# Shaping a nanobody against a fimbrial protein

The target is a fimbrial protein from Gammaproteobacteria.

Target sequence: MRSSSAIPVRACRTHPVLPISAGVLVCQKTWLRASLLGLGIATSYFPLAANAVLTQVMTQRVVVHAVAVASACRVVVEGDSVGSNRLSFGVYNKGTGNAPVARPLTFWLYEEGATIPGCSAFLVSPLASVRFGNLGQLDAGGVITRGAGGHVRVDIRAADPQADYRGAITAQSAQVNYPSAFAAQGRLAFLAKPVALEQASAGEYRGTLSFVVTYN

Starting nanobody, numbered sequentially along the chain: QVQLQESGGGLVQPGGSLRLSCAASGFTVSEEWVGWFRQAPGKEREFVAASLAAAGVTNYADSVKGRFTISTDNAKNTVYLQMNSLNSGDTAVYYCAAEDWNGNYRGRRQDYAYWGQGTQVTVSS

Predicted structure:
């Protein structure tokens, strides 16, 4: 026999914090509190729950994964940390109006078996290149994200002075070249920032950006 | 409005040290290329050093490598130039300059959109 804590439908939202479970709930268990809540239809438990819901509705979170597809040398991505290809921009609260924060993204290149950065493979030609994006990953505004409603993009730019293009990576401008001697040192720096958040709905946005590192 | 205000210039002996400050408003210094140029009497304004702090990238003119260090204090939105081992060739007016995020720059003088008023550094015995 199951006492469904009848309450659990999740109020108005998505989930984790309360699944309220789920619903309401919860699933879980002690339902004596639930009885306090049971009357709570009226309770409008609502004031407190509404606060929680409004907070969730007002927040935005943007994440991009940077994926090496092919490279002349072994690539270690430094997004959130060294070896993580995930780049998170934290939580932006539309209600407070905080500006989005730019984050570094670094591609470290290694010879096979090496523990110190470097990629001598580039030295066979005068230029090394990074090409960004597969079909559907970039548009004119930058890296495409999917999620809550809105056209959030991530503006990624080469940071090294030796890069021949340091503007936004877009579908029309998706390649960066470097002098081979510079690239052979094994560190290619980028800076990324989410854009177009003002017009976008609260919620989560995720994108992926593939890239190829080669020489010409 | 973007504004840059330099300070910390002055008279110093050869071999001495000095720290210049560039307080910025209207943008976040760590997210733009911010740096220093200098102009000696009768000469063209020349690049000294710049950084894009959020990306951990710096660039120095050959004439100052090893002697000058650029750094950034994000809480104060300020860029510093620590100048050590000064010699008479370092006498100049020093200008803080910043690029514009919306530009496609290569870190050259013509790529800098915003400039401070300058601070005099004089190295003499």
């Amino acid at each position: 026999m199951r006492s469904s804590s009848a309450i659990p439908v999740r109020a108005c939202r998505t989930h984790p914090v309360l699944p309220i479970s789920a619903g309401v709930l919860v699933c879980q268990k002690t339902w004596l509190r639930a009885s306090l809540l049971g009357l709570g239809i009226a309770t409008s438990y609502f004031p407190l729950a509404a606060n929680a819901v409004l907070t969730q509705v007002m927040t935005q979170r943007v994440v991009v994964h940077a994926v090496a597809v092919a490279s002349a040398c072994r690539v270690v991505v430094e997004g959130d940390s060294v070896g993580s290809n995930r780049l998170s921009f934290g939580v932006y609260n539309k209600g407070t109006g905080n500006a989005p924060v730019a984050r570094p993204l670094t591609f470290w290149l290694y010879e096979e078996g090496a523990t110190i950065p470097g990629c001598s493979a580039f030295l066979v030609s005068p230029l090394a290149s990074v090409r960004f994006g597969n079909l559907g990953q970039l548009d004119a505004g930058g890296v495409i994200t999917r999620g809550a409603g809105g056209h959030v993009r991530v503006d990624i730019r080469a940071a090294d002075p030796q890069a021949d293009y340091r503007g936004a990576i877009t579908a029309q401008s998706a390649q960066v070249n470097y002098p081979s001697a510079f690239a052979a040192q094994g560190r290619l720096a980028f800076l990324a920032k989410p854009v177009a958040l003002e017009q976008a709905s609260a919620g989560e946005y995720r994108g992926t950006l593939s890239f190829v590192v080669t020489y010409n | 409005q973007v504004q840059l205000q330099e300070s910390g210039g002055g008279l110093v002996q050869p071999g001495g040290s000095l720290r210049l400050s560039c307080a910025a408003s209207g943008f976040t210094v760590s997210e733009e290329w911010v740096g220093w140029f200098r102009q000696a009497p009768g000469k063209e304004r020349e690049f000294v050093a710049a950084s894009l702090a959020a990306a951990g990238v710096t660039n120095y003119a050959d004439s100052v490598k090893g002697r000058f260090t650029i750094s950034t204090d994000n809480a104060k939105n300020t860029v510093y130039l620590q100048m050590n081992s000064l010699n008479s060739g370092d006498t100049a007016v020093y200008y803080c300059a910043a690029e514009d995020w919306n530009g496609n720059y290569r870190g050259r003088r013509q790529d800098y959109a915003y400039w401070g008023q300058g601070t005099q550094v004089t190295v003499s015995s």

All structures here are computer models, and all binding effects are predicted from them rather than measured.

## Loops facing the target's charged residues

Is predicted binding diminished in the variant with glutamine in place of Gly107? This glycine, in the binder's CDR3 loop, only grazes target Arg166.

Result: Yes, greatly diminished. The variant cannot be placed on the target with confidence. The loop may need glycine's small size or unusual backbone freedom.

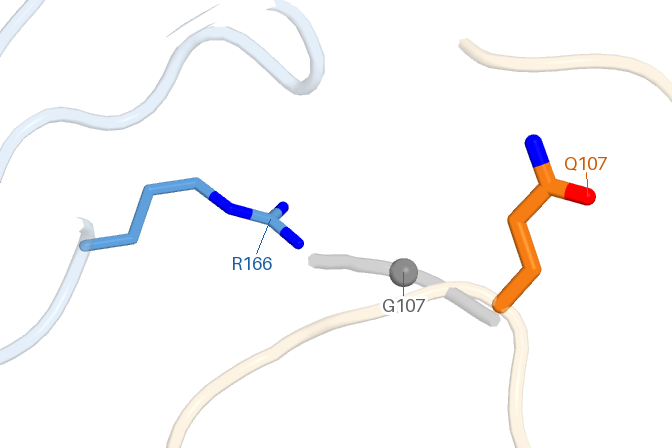
Glutamine in place of Gly107 near target Arg166, with the old residue gray, the new one orange and the target's residues blue. Throughout, dashed lines are the polar contacts of just the one model drawn; the text follows the consensus of the predictions, so the two can differ.

Does proline in place of Glu31 weaken binding? This CDR1 glutamate rests against target Ala102, hydrogen-bonds to its backbone and forms a salt bridge with target Lys193.

Result: Yes, it is predicted to. No reliable binding arrangement emerges. Proline lacks glutamate's polar group and also restricts the backbone, and either could be responsible.

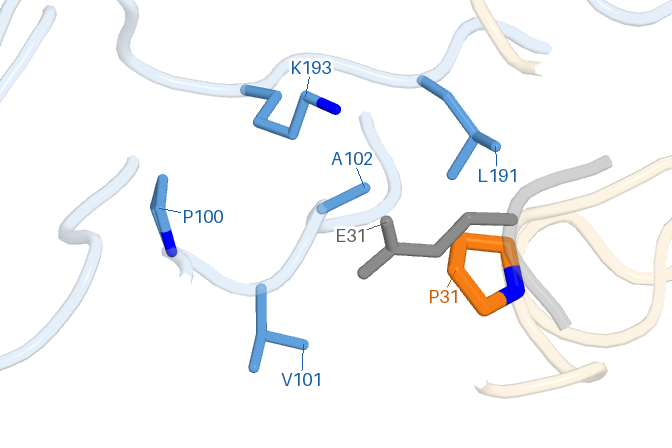
Proline in place of Glu31, with target residues including Ala102 and Lys193.

## CDR2 and the target's strands

Were the binder to carry serine in place of Gly56, a CDR2 residue that brushes target Arg187, how would it fare against the incumbent, the best design so far?

Result: Likely on par. Serine makes the same glancing contact, so a small polar group seems tolerated without adding anything. Glycine stays.

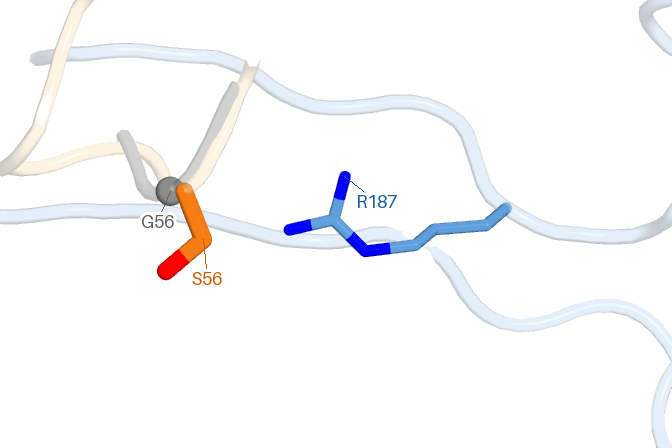
Serine in place of Gly56, beside target Arg187.

Does leucine in place of Ala54 leave binding unchanged? This CDR2 alanine sits against target Leu191.

Result: No, predicted binding goes up sharply, and this variant becomes the incumbent. Leucine keeps the Leu191 contact and also reaches target Ala102, Arg103 and Pro104. Burying more of this largely nonpolar patch probably outweighs the accompanying loss of the hydrogen bond from binder Glu31 to target Ala102.

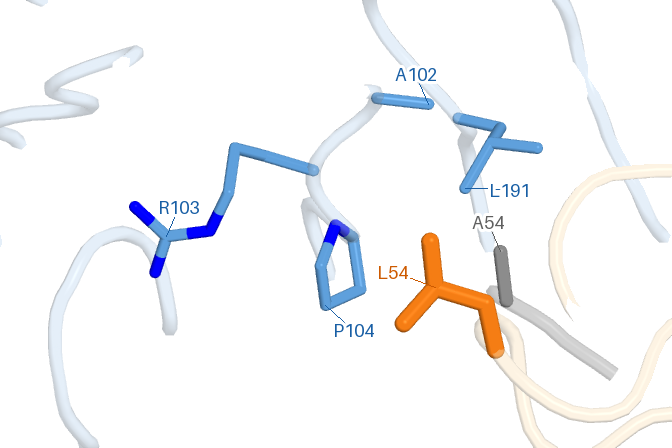
Leucine in place of Ala54, among target Ala102, Arg103, Pro104 and Leu191.

What is the expected binding outcome of leucine in place of Ala55? The backbone of this neighboring alanine hydrogen-bonds to target Arg187.

Result: Probably diminished binding, so alanine stays. Leucine keeps that bond and meets target Pro104, Ala189 and Leu191, but the binder shifts. Contacts form elsewhere, including a salt bridge from binder Glu99 to target Arg166, while binder Leu52 and Val57 lose target Ala159, and Val57 also loses target Pro161. The added bulk may lever CDR2 out of a better fit.

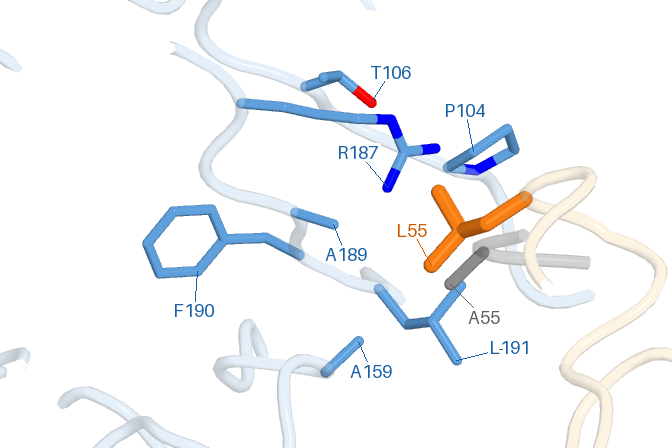
Leucine in place of Ala55, with target residues including Pro104, Arg187, Ala189 and Leu191.

## Along CDR3

Does proline in place of Asn104 make this binder stickier to the target? This CDR3 asparagine has only a faint contact with target Arg166.

Result: Yes, it is predicted to be stickier, and the substitution is kept. The proline has no consistent target contact, so contacts do not explain the gain. Its ring might stiffen the loop in a useful shape.

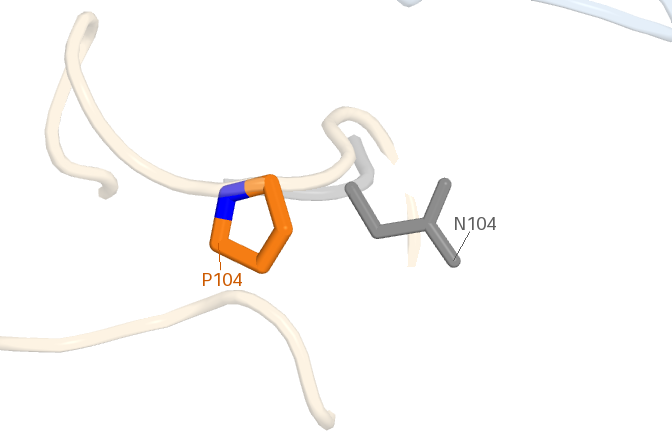
Proline in place of Asn104, with the previous binder overlaid on the new pose and no target residue close enough to draw.

Is binding diminished in the variant with glutamine in place of Arg109? This CDR3 arginine makes no lasting contact with the target.

Result: No, predicted binding is enhanced, and glutamine joins the incumbent. It finds no steady partner either, but binder Tyr105 now lies against target Arg157. The effect looks indirect: removing a positive charge may reshape the loop or ease its approach to an arginine-rich surface.

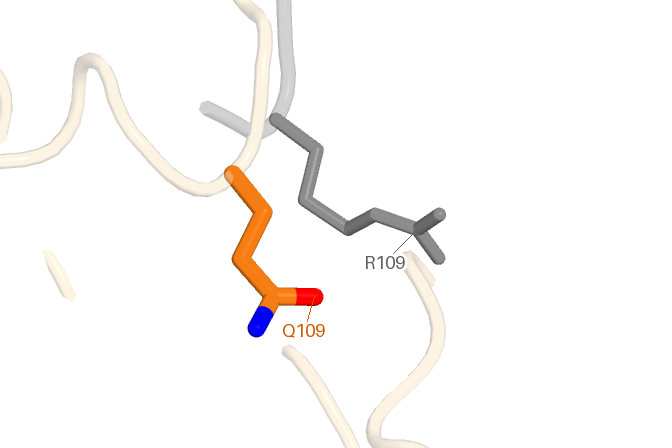
Glutamine in place of Arg109, with no target residue close enough to draw.

Does glycine in place of Gln110, another CDR3 residue without a regular target partner, weaken binding?

Result: No, predicted binding looks unaffected, and the incumbent stands. Glycine gains no stable contact. Binder Tyr105 leaves target Arg157, and the backbone of binder Arg106 loses its hydrogen bond to target Arg166, which suggests that neither interaction is decisive.

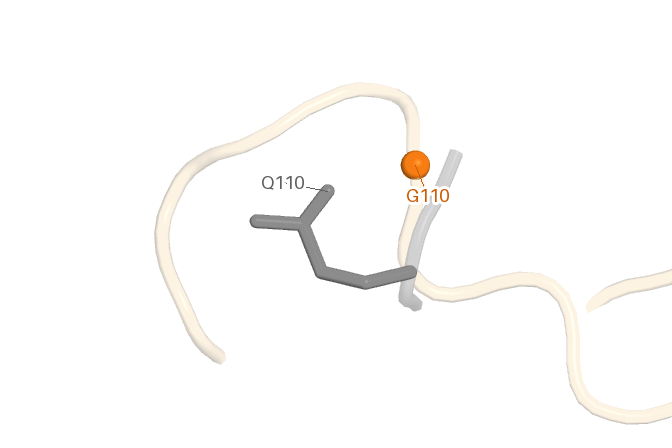
Glycine in place of Gln110, with the previous binder overlaid on the new pose and no target residue close enough to draw.

Were the binder to carry leucine in place of Asn102, which likewise has no steady hold on the target, how would it fare relative to the incumbent?

Result: Likely far worse. Leucine finds no regular partner, and the binder shifts: its Trp101 picks up target Ala192 while its Tyr105 loses target Arg157. Asparagine's polar side chain may support the shape of CDR3, though the contacts do not establish this.

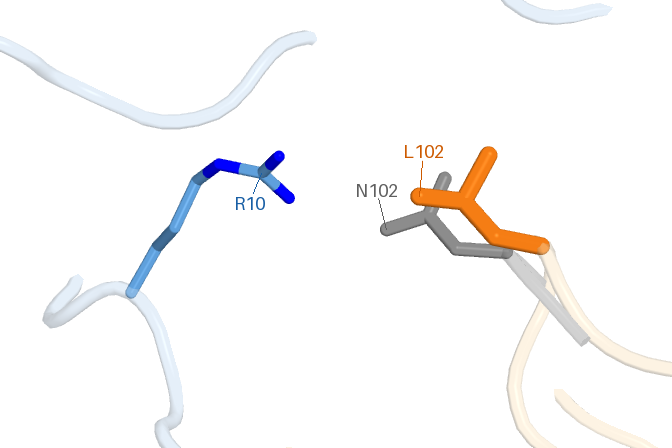
Leucine in place of Asn102 near target Arg10, with the previous binder overlaid on the new pose.

## CDR2 from target Leu191 to Pro161

Does glutamine in place of Leu54 leave binding unchanged? The leucine nestles among target Ala102, Arg103, Pro104 and Leu191.

Result: No, predicted binding goes down. Glutamine still meets Pro104 and Leu191 and adds a hydrogen bond to the Ala102 backbone, but no longer packs against Ala102 or Arg103. That bond apparently cannot repay the lost nonpolar contact.

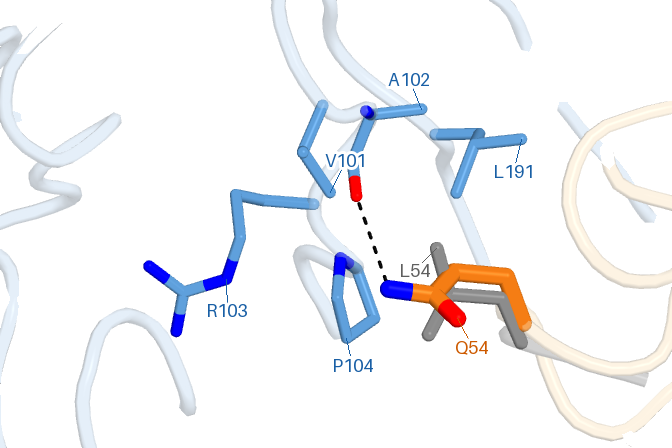
Glutamine in place of Leu54, with target residues including Ala102, Arg103, Pro104 and Leu191.

What is the expected binding outcome of isoleucine in place of Thr58? This CDR2 threonine just skims target Pro161.

Result: Probably diminished binding. Isoleucine has no persistent target contact, and binder Tyr105 parts from target Arg157. That contact also disappears harmlessly in the Gly110 variant, so the cause is unclear.

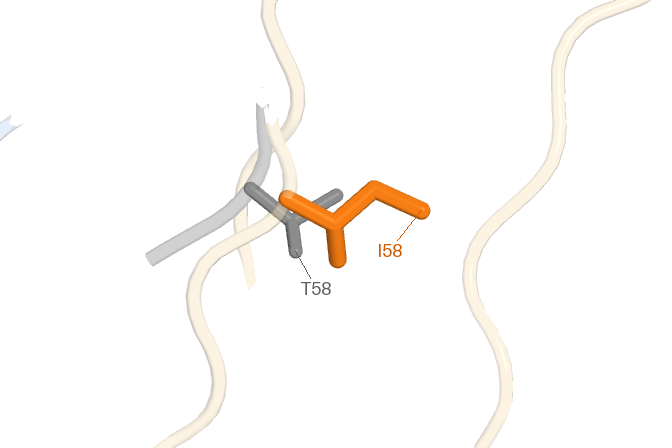
Isoleucine in place of Thr58, with no target residue close enough to draw.

Does proline in place of Leu52 make this binder stickier? This CDR2 leucine spans target Ala159 and Leu191.

Result: No, it is predicted to be far less sticky. Proline hardly reaches either residue. It probably leaves a gap in the nonpolar packing and may also distort the loop.

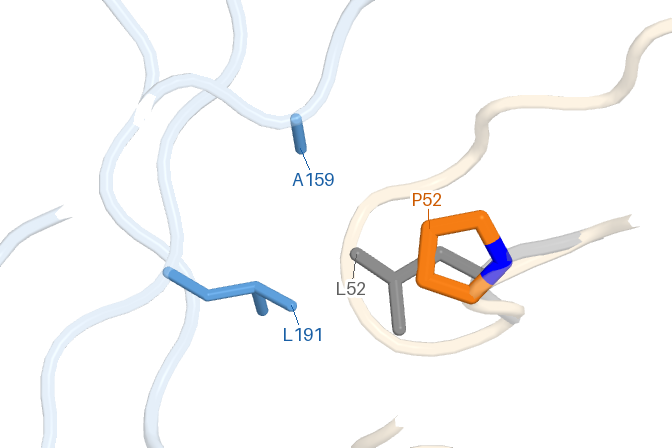
Proline in place of Leu52, beside target Ala159 and Leu191.

Is binding diminished in the variant with threonine in place of Leu54? The incumbent's leucine still covers target Ala102, Arg103, Pro104 and Leu191.

Result: Yes, predicted binding is greatly diminished. Threonine retains only Pro104 and Leu191, and binder Tyr105 moves from target Arg157 to Tyr165. Like alanine, threonine seems too short to cover the patch, which would also explain why the longer glutamine costs less.

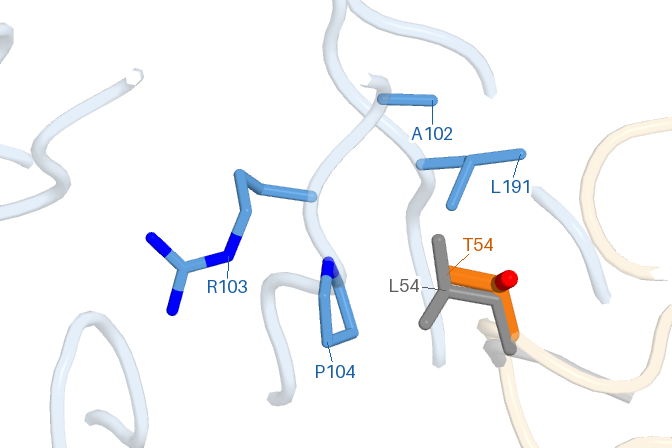
Threonine in place of Leu54, among target Ala102, Arg103, Pro104 and Leu191.

Does glutamine in place of Asn59, a CDR2 residue lying against target Pro161, weaken binding?

Result: Yes, it is predicted to, and asparagine stays. Glutamine keeps the Pro161 contact, and binder Tyr105 gains one with target Arg166. The contacts do not explain why the longer amide fares worse.

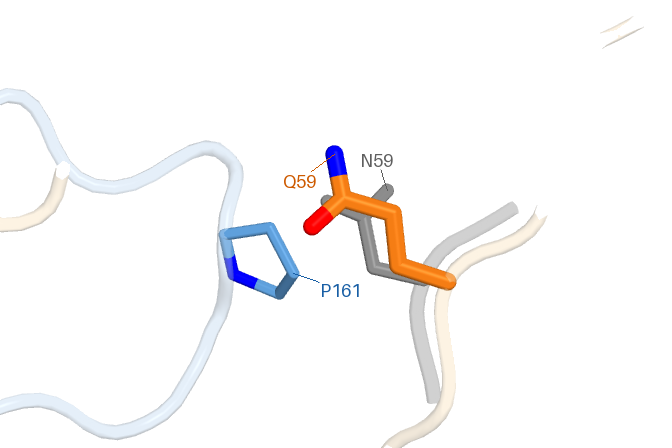
Glutamine in place of Asn59, beside target Pro161.

## The whole interface

The best design carries leucine in place of Ala54, proline in place of Asn104 and glutamine in place of Arg109. It is predicted to bind far better than the starting nanobody, and its interface is modelled with confidence.

Final sequence: QVQLQESGGGLVQPGGSLRLSCAASGFTVSEEWVGWFRQAPGKEREFVAASLALAGVTNYADSVKGRFTISTDNAKNTVYLQMNSLNSGDTAVYYCAAEDWNGPYRGRQQDYAYWGQGTQVTVSS

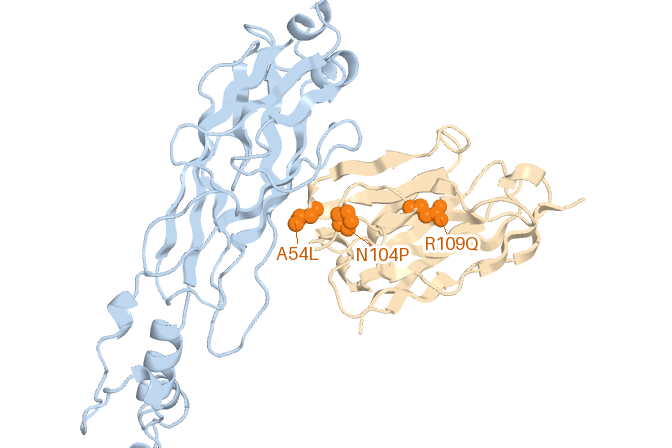
The final complex, with the target pale blue, the binder pale orange and the side chains that differ from the start as orange spheres.

The predictions favor nonpolar CDR2 side chains that fit around target Leu191. Binder position 54 does best with both reach and hydrophobicity, leucine beating alanine, threonine and glutamine. Binder Leu52 links this patch to target Ala159, while position 55 prefers alanine to the bulkier leucine. Binder Trp33, Val57 and Asn59 gather around target Pro161.

In CDR3, the large aromatic Trp101 lies against target Asp155, Arg157, Leu191 and Lys193, with hydrogen bonds to Asp155 and Arg157. It looks central, though no variant tests it. The same loop favors proline at 104 and neutral glutamine at 109, apparently for indirect reasons.

The predictions argue against proline at binder positions 31 and 52, glutamine at 59 and 107, isoleucine at 58 and leucine at 102. They also favor caution with residues that look idle: binder Gly107 and Asn102 scarcely meet the target, yet the replacements tried for them are among the most damaging.